User: The target is a winged helix-turn-helix transcriptional regulator from Gammaproteobacteria, possibly just one domain: MRVEMRVKTPDRVLSLLVNQPTLTLAEIAAHLGKSTSTIERAVAKLKQQNKLAFYGPKKGGYWQVLGE

The starting nanobody, numbered sequentially along its chain, is: QVQLQESGGGLVQAGGSLRLSCAASRSTFGFLYMNWYRQPPGMQRELVATIAISGSRDYADSVKGRFTISRDRARNTVYLQMNSLKPEDTGVYYCNAVSPILGSDGGEQYWGQGTQVTVSS

This is the structural model for those sequences.
């Protein structure tokens, strides 16, 4: 069976933020070629699922990818 | 960029258990997926188990309830616990890692050399 490697947007968000934890939502959207609205929804869901958290003020804060 | 090395394969009787390990030469933190594939004799390689960066796990229907994928980030190692083994589980098991590609919806794949699992009836 051939394996198709389709990468889901929430996984791309997590991977990006592991490497660049200070990106804003707009910067994440630009990196992934998605609308800001799309990224906002993905991030909100990841936060609700306890897979992503933001620490600190909107300016100068950082993302942390949660879970193992 | 990363080398993957599987271990833990061998000969086991049906109903038995094995634990496979996949050691990475460096941290795979930030990688999208870590996968186990298997190639039965004379057949195509098939996906067996996946652990995503999110921690989400997924399995082929044929192994659900019997196999468990897990990860130890401190040791850069991914495991496949295989219980209630059947002769149909015989094959070469491969570790696979998928890293992000900048500006793409795809991922770059890395493969280990494989470890033989033989389940006797």
């Amino acid at each position: 069976m051939r394996v198709e490697m389709r990468v889901k947007t929430p996984d791309r968000v997590l991977s990006l933020l592991v490497n660049q934890p200070t990106l804003t939502l707009a910067e994440i959207a630009a990196h992934l070629g998605k609308s800001t609205s799309t990224i906002e929804r993905a991030v909100a869901k990841l936060k609700q699922q306890n897979k992503l958290a933001f620490y600190g003020p909107k300016k100068g804060g950082y993302w942390q990818v949660l879970g193992e | 960029q990363v080398q993957l090395q599987e271990s833990g394969g061998g000969l086991v009787q049906a109903g038995g258990s094995l634990r496979l390990s996949c050691a990475a030469s460096r941290s795979t933190f930030g990688f999208l997926y870590m996968n186990w594939y298997r190639q039965p004799p004379g057949m195509q390689r098939e996906l067996v188990a996946t652990i995503a960066i999110s921690g989400s796990r997924d399995y082929a229907d044929s192994v659900k309830g019997r196999f468990t994928i897990s990860r130890d980030r401190a040791r850069n190692t991914v495991y496949l616990q295989m219980n209630s083994l059947k002769p149909e589980d015989t094959g070469v098991y491969y570790c696979n890692a998928v890293s992000p590609i900048l500006g793409s919806d795809g991922g770059e794949q890395y493969w280990g050399q494989g470890t033989q699992v033989t389940v006797s009836s």

Where do they meet?

Expert: The nanobody's CDR loops cover a helical face of the target bearing Asp11, Arg12, Leu14, Ser15 and Val18, plus target loop residues Met5, Val7, Lys8 and Lys51. All structures and binding changes here are predictions, not measurements. Each design is compared with the working design, the best so far.

User: In CDR1, Phe29 rests on target Val18, while Tyr33 lies against target Val7 and hydrogen-bonds to Asp11 and the Lys8 backbone. What do p.Phe29Trp and p.Tyr33Trp do together?

Expert: Predicted binding is weaker. Trp29 touches target Val18 and Val65, and Trp33 meets Met5 and Val7 but loses tyrosine's hydrogen bonds. The missing hydroxyl is a plausible cause, though neither mutation is isolated.

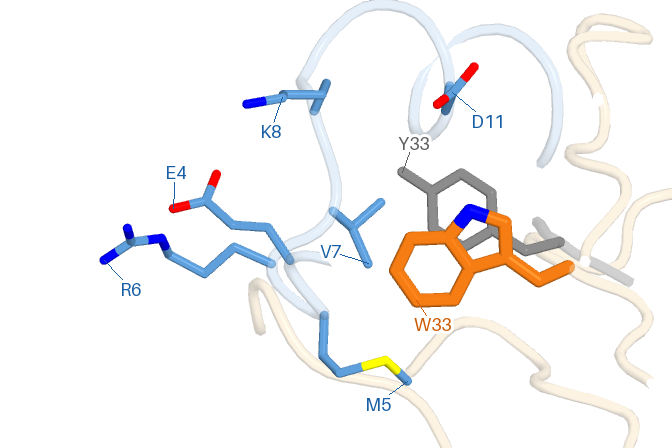
p.Tyr33Trp near target Val7, Lys8 and Asp11, with the old side chain gray, the new one orange and target residues blue. Throughout, dashed lines are the polar contacts of just the one model drawn; the text follows the consensus of the predictions, so the two can differ.

User: Ile53 in CDR2 nestles against target Asp11, Leu14 and Ser15. What about p.Ile53His?

Expert: This is predicted to impair binding greatly. No reliable placement emerges, but a flat, polar ring probably fits poorly where isoleucine sat.

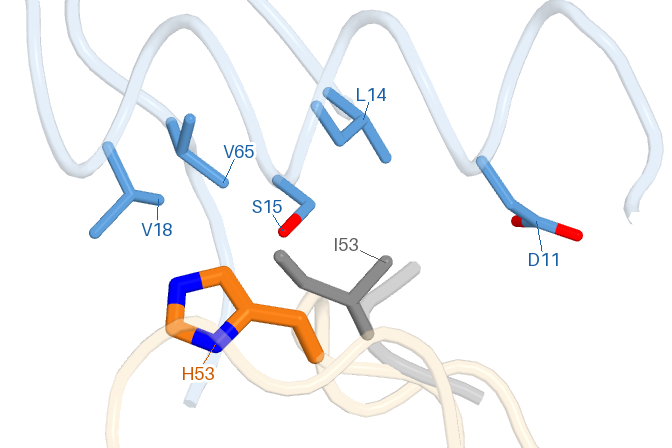
p.Ile53His beside target Asp11, Leu14 and Ser15.

User: And p.Ile53Leu, against those same residues?

Expert: It is predicted to bind worse, again with an uncertain pose. Leucine is similarly hydrophobic but branches differently, suggesting that shape matters here.

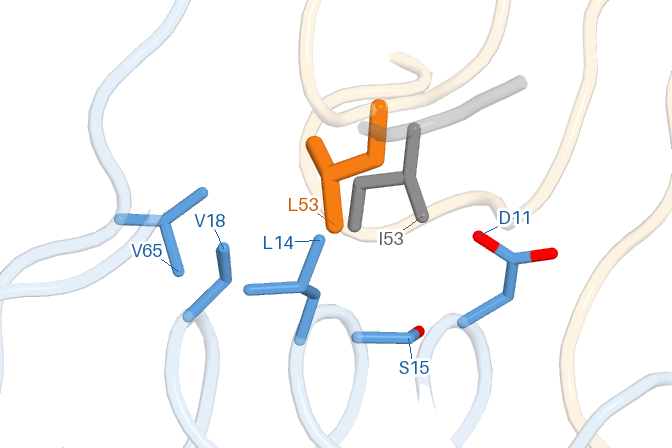
p.Ile53Leu beside target Asp11, Leu14 and Ser15.

User: The backbone of Ser104 in CDR3 hydrogen-bonds to target Arg12. How does p.Ser104Thr fare?

Expert: Predicted binding is about the same. Threonine keeps that bond, presumably because it needs only the main chain. Additions elsewhere, including a salt bridge from binder Asp105 to target Lys34, bring no clear gain.

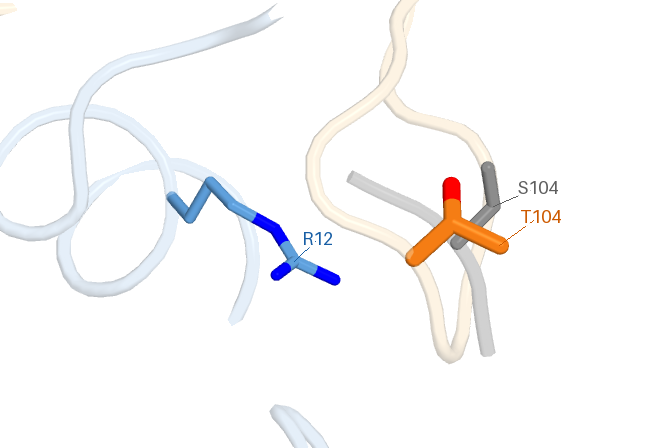
p.Ser104Thr beside target Arg12.

User: Gly30 in CDR1 makes a backbone hydrogen bond to target Ser15, which Pro100 in CDR3 only grazes. What happens with p.Gly30Ala and p.Pro100Arg?

Expert: Predicted affinity decreases, and neither residue can be placed reliably. Alanine might crowd the helix, or arginine might be repelled by target Arg12, but their effects cannot be separated.

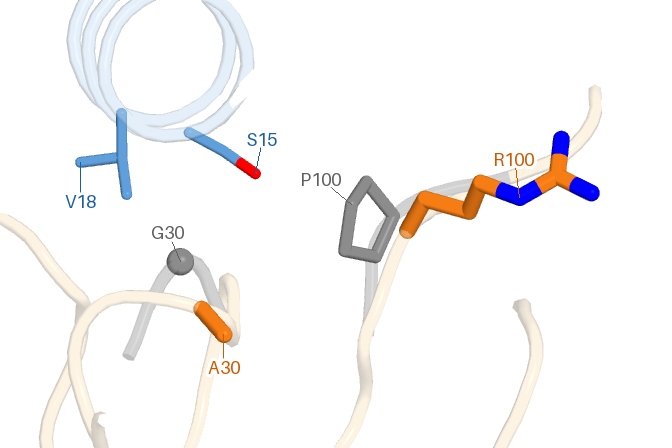
p.Gly30Ala and p.Pro100Arg near target Ser15 and Val18.

User: In CDR1, Phe29 covers target Val18, and Leu32 contacts target Val7 and Asp11. What of p.Phe29Glu with p.Leu32Asp?

Expert: The pair is predicted to diminish binding sharply, leaving the pose unsettled. Likely costs are lost hydrophobic cover and an acid beside target Asp11, with each mutation's share unknown.

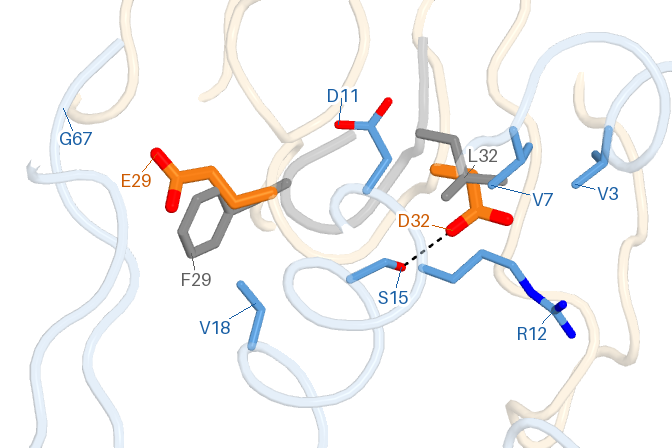
p.Phe29Glu and p.Leu32Asp near target Val7, Asp11 and Val18.

User: Asp105 in CDR3 forms a salt bridge with target Arg12. Does p.Asp105Glu matter?

Expert: Predicted affinity hardly moves. The longer acid leans on target Arg12, pairs with Lys34 and makes a backbone hydrogen bond with Val7, apparently an even trade.

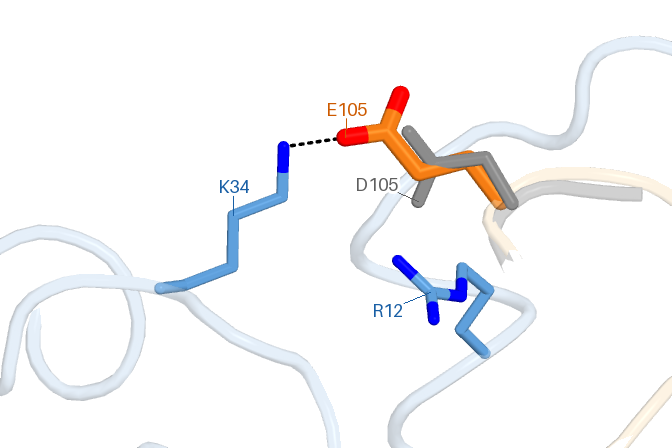
p.Asp105Glu with target Arg12 and Lys34.

User: Ser54 in CDR2 sits against target Lys51. What does p.Ser54Thr do?

Expert: It is predicted to impair binding. Its position is uncertain, so crowding by the extra methyl group is only a guess.

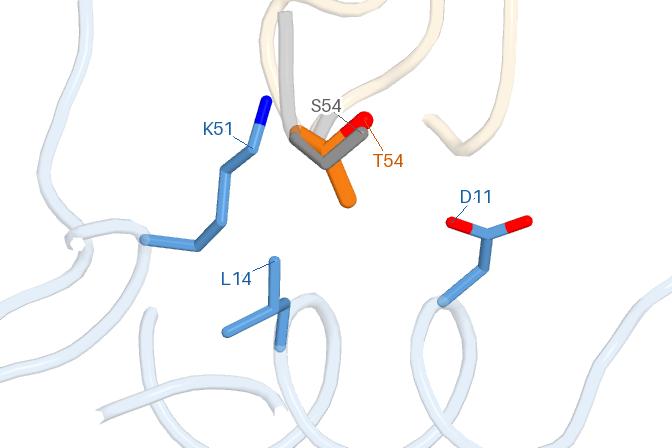
p.Ser54Thr near target Asp11, Leu14 and Lys51.

User: Asn96, at the base of CDR3, has no lasting contact with the target. And p.Asn96Asp?

Expert: Predicted binding is essentially unchanged. Aspartate also finds no steady partner, which may explain this, although binder Gly107 gains a backbone hydrogen bond with target Met5.

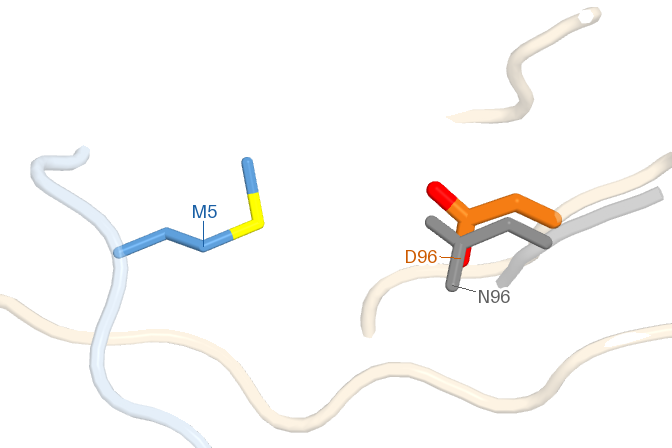
p.Asn96Asp near target Met5.

User: Returning to Phe29 on target Val18, what about p.Phe29Arg alone?

Expert: This is predicted to improve binding, and it becomes the working design. Arginine's long stem probably substitutes for the ring against target Val18, while it adds a hydrogen bond to that residue's backbone. Binder Asp105 also gains a salt bridge with target Lys34.

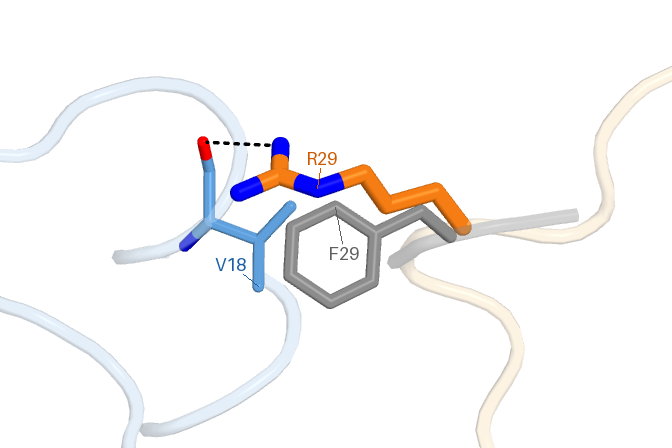
p.Phe29Arg beside target Val18.

User: Gly103 in CDR3 just brushes target Arg12. How does p.Gly103Asn compare?

Expert: The design is predicted to bind about equally well, so glycine stays. Asparagine merely skims target His31, probably too lightly to matter.

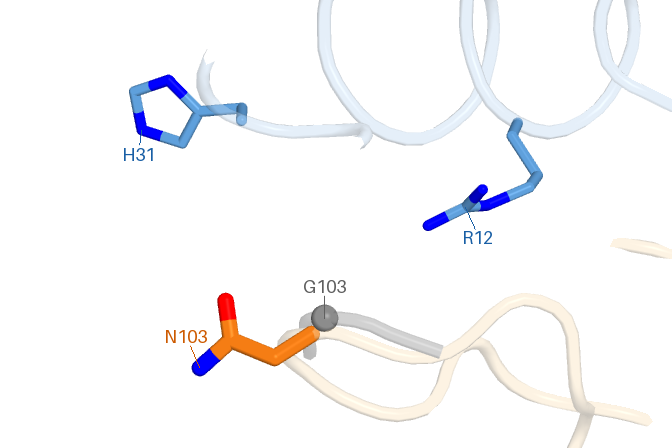
p.Gly103Asn near target Arg12 and His31.

User: Ser56 in CDR2 hydrogen-bonds to target Lys51, and the Ser104 backbone to target Arg12. What follows from p.Ser56Tyr and p.Ser104His?

Expert: Together they are predicted to bind worse. His104 keeps the backbone bond and adds a hydrogen bond to target Glu4, whereas Tyr56 loses steady contact. That points toward the tyrosine without proving it responsible.

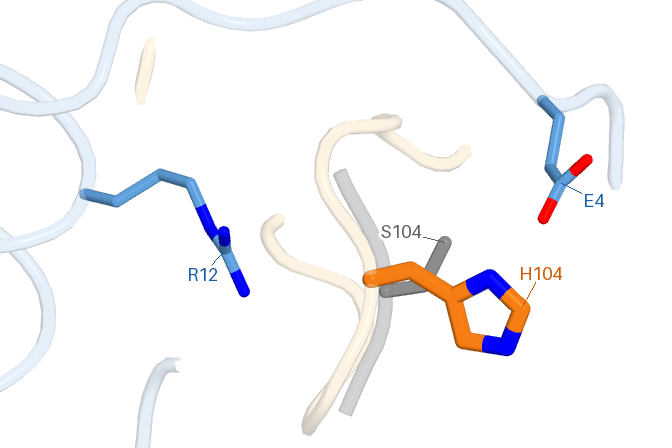
p.Ser104His with target Glu4 and Arg12.

User: Pro100 makes only glancing contact with target Ser15. What about p.Pro100Leu?

Expert: Predicted affinity increases, and the working design takes this mutation too. Leucine settles against target Arg12, Ser15 and Leu16, while binder Leu32 gains contact with Arg12 and Ser15. An uncharged, hydrophobic side chain seems to fill space along the helix that proline left open.

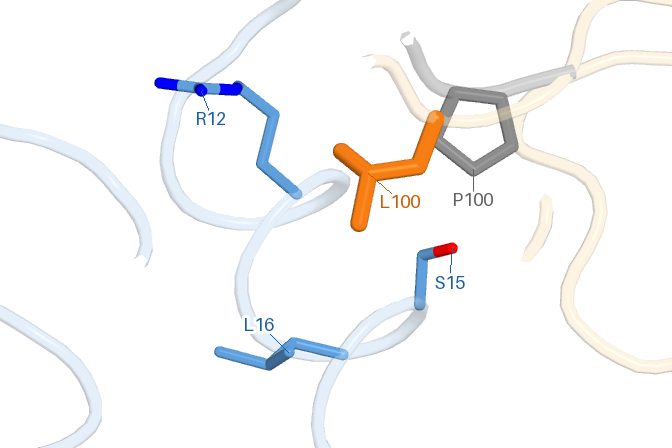
p.Pro100Leu beside target Arg12, Ser15 and Leu16.

User: In CDR3, Gly106 shares a backbone hydrogen bond with target Met5, and Gly107 lightly touches target Val3, Met5 and Val7. What do p.Gly106Pro and p.Gly107Tyr do?

Expert: They are predicted to boost binding, and both join the working design. Tyr107 lies across target Arg2, Met5 and Val7, hydrogen-bonding to Arg2 and the Met5 backbone, while Pro106 only grazes Arg12.

Binder Ser104 and Asp105 release target Arg12, and Asp105 also leaves Lys34, pairing instead with Arg2. Binder Gln109 now touches target Arg2, and framework Arg45 touches target Met1. A fuller grip on the target's N-terminus probably outweighs the losses, but the ring's contacts and any stiffening by proline cannot be credited separately.

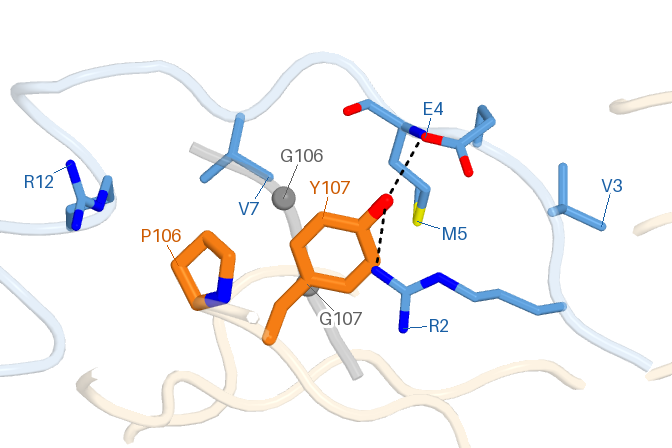
p.Gly106Pro and p.Gly107Tyr near target Arg2, Met5, Val7 and Arg12.

User: Gln109 in CDR3 rests against target Arg2 and hydrogen-bonds to the Val3 backbone. What is the effect of p.Gln109Ile?

Expert: Predicted binding is much weaker. Isoleucine's side chain cannot hydrogen-bond and makes no lasting contact. Binder Asp105 loses its salt bridge to target Arg2, Tyr107 its packing there, and framework Tyr37 its contact with target Val3. Binder Tyr33 gains a bond to the target Arg6 backbone, yet the pattern suggests that glutamine anchors the N-terminal segment.

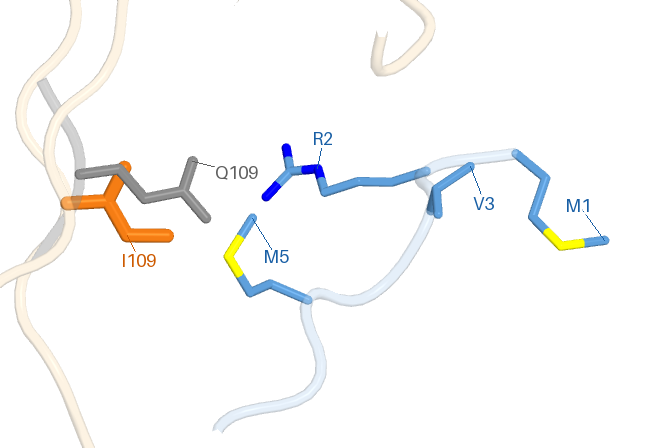
p.Gln109Ile near target Met1, Arg2, Val3 and Met5.

User: Ser56 now has only faint contact with target Lys51. And p.Ser56Arg?

Expert: It is predicted to bind far worse. Arginine forms a salt bridge with target Asp11 but presses against the positively charged Lys8. Repulsion may contribute, as may bulk, which would also fit the design carrying Tyr56.

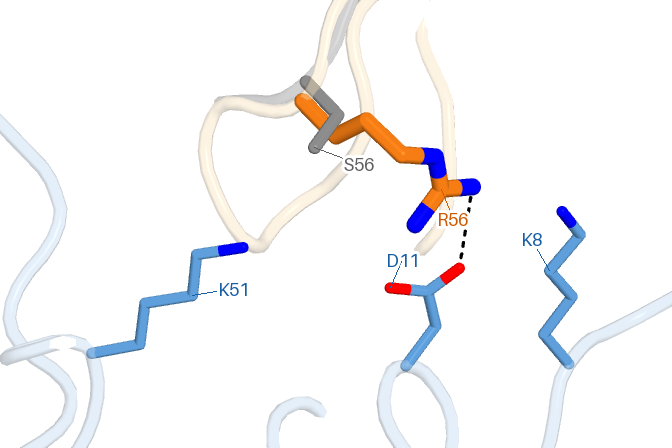
p.Ser56Arg among target Lys8, Asp11 and Lys51.

User: Which design comes out best overall?

Expert: The one carrying p.Phe29Arg, p.Pro100Leu, p.Gly106Pro and p.Gly107Tyr. It is predicted to bind far better than the start, with a confidently modelled interface.

Its sequence is: QVQLQESGGGLVQAGGSLRLSCAASRSTRGFLYMNWYRQPPGMQRELVATIAISGSRDYADSVKGRFTISRDRARNTVYLQMNSLKPEDTGVYYCNAVSLILGSDPYEQYWGQGTQVTVSS

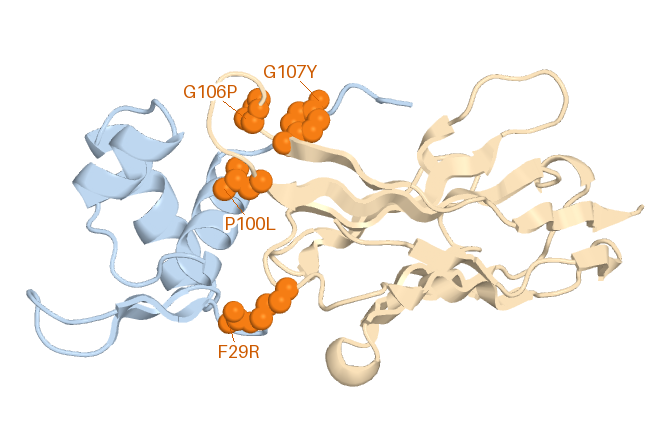
The final complex, with the target pale blue, the binder pale orange and side chains that differ from the start as orange spheres.

User: What does this target want from a binder?

Expert: The predictions favor covering its helical face while holding its N-terminal segment. Along the helix, they favor binder Arg29 against target Val18, isoleucine's particular shape at binder position 53, and hydrophobic Leu100 over target Arg12, Ser15 and Leu16. Binder Gly30, Leu32 and Tyr33 look worth keeping, although each was changed only in a pair.

At the target's N-terminus, they favor binder Pro106 and aromatic Tyr107 together, with polar Gln109 bonding to the target backbone and acidic Asp105 facing target Arg2. Conservative changes at binder positions 96, 104 and 105, and asparagine at 103, made little predicted difference before that grip formed.

They argue against acids at binder positions 29 and 32 together, enlarging Ser54 or Ser56, and trading Gln109 for a hydrophobic residue. A new salt bridge is not enough to recommend a mutation, especially when it places a positive charge beside target Lys8.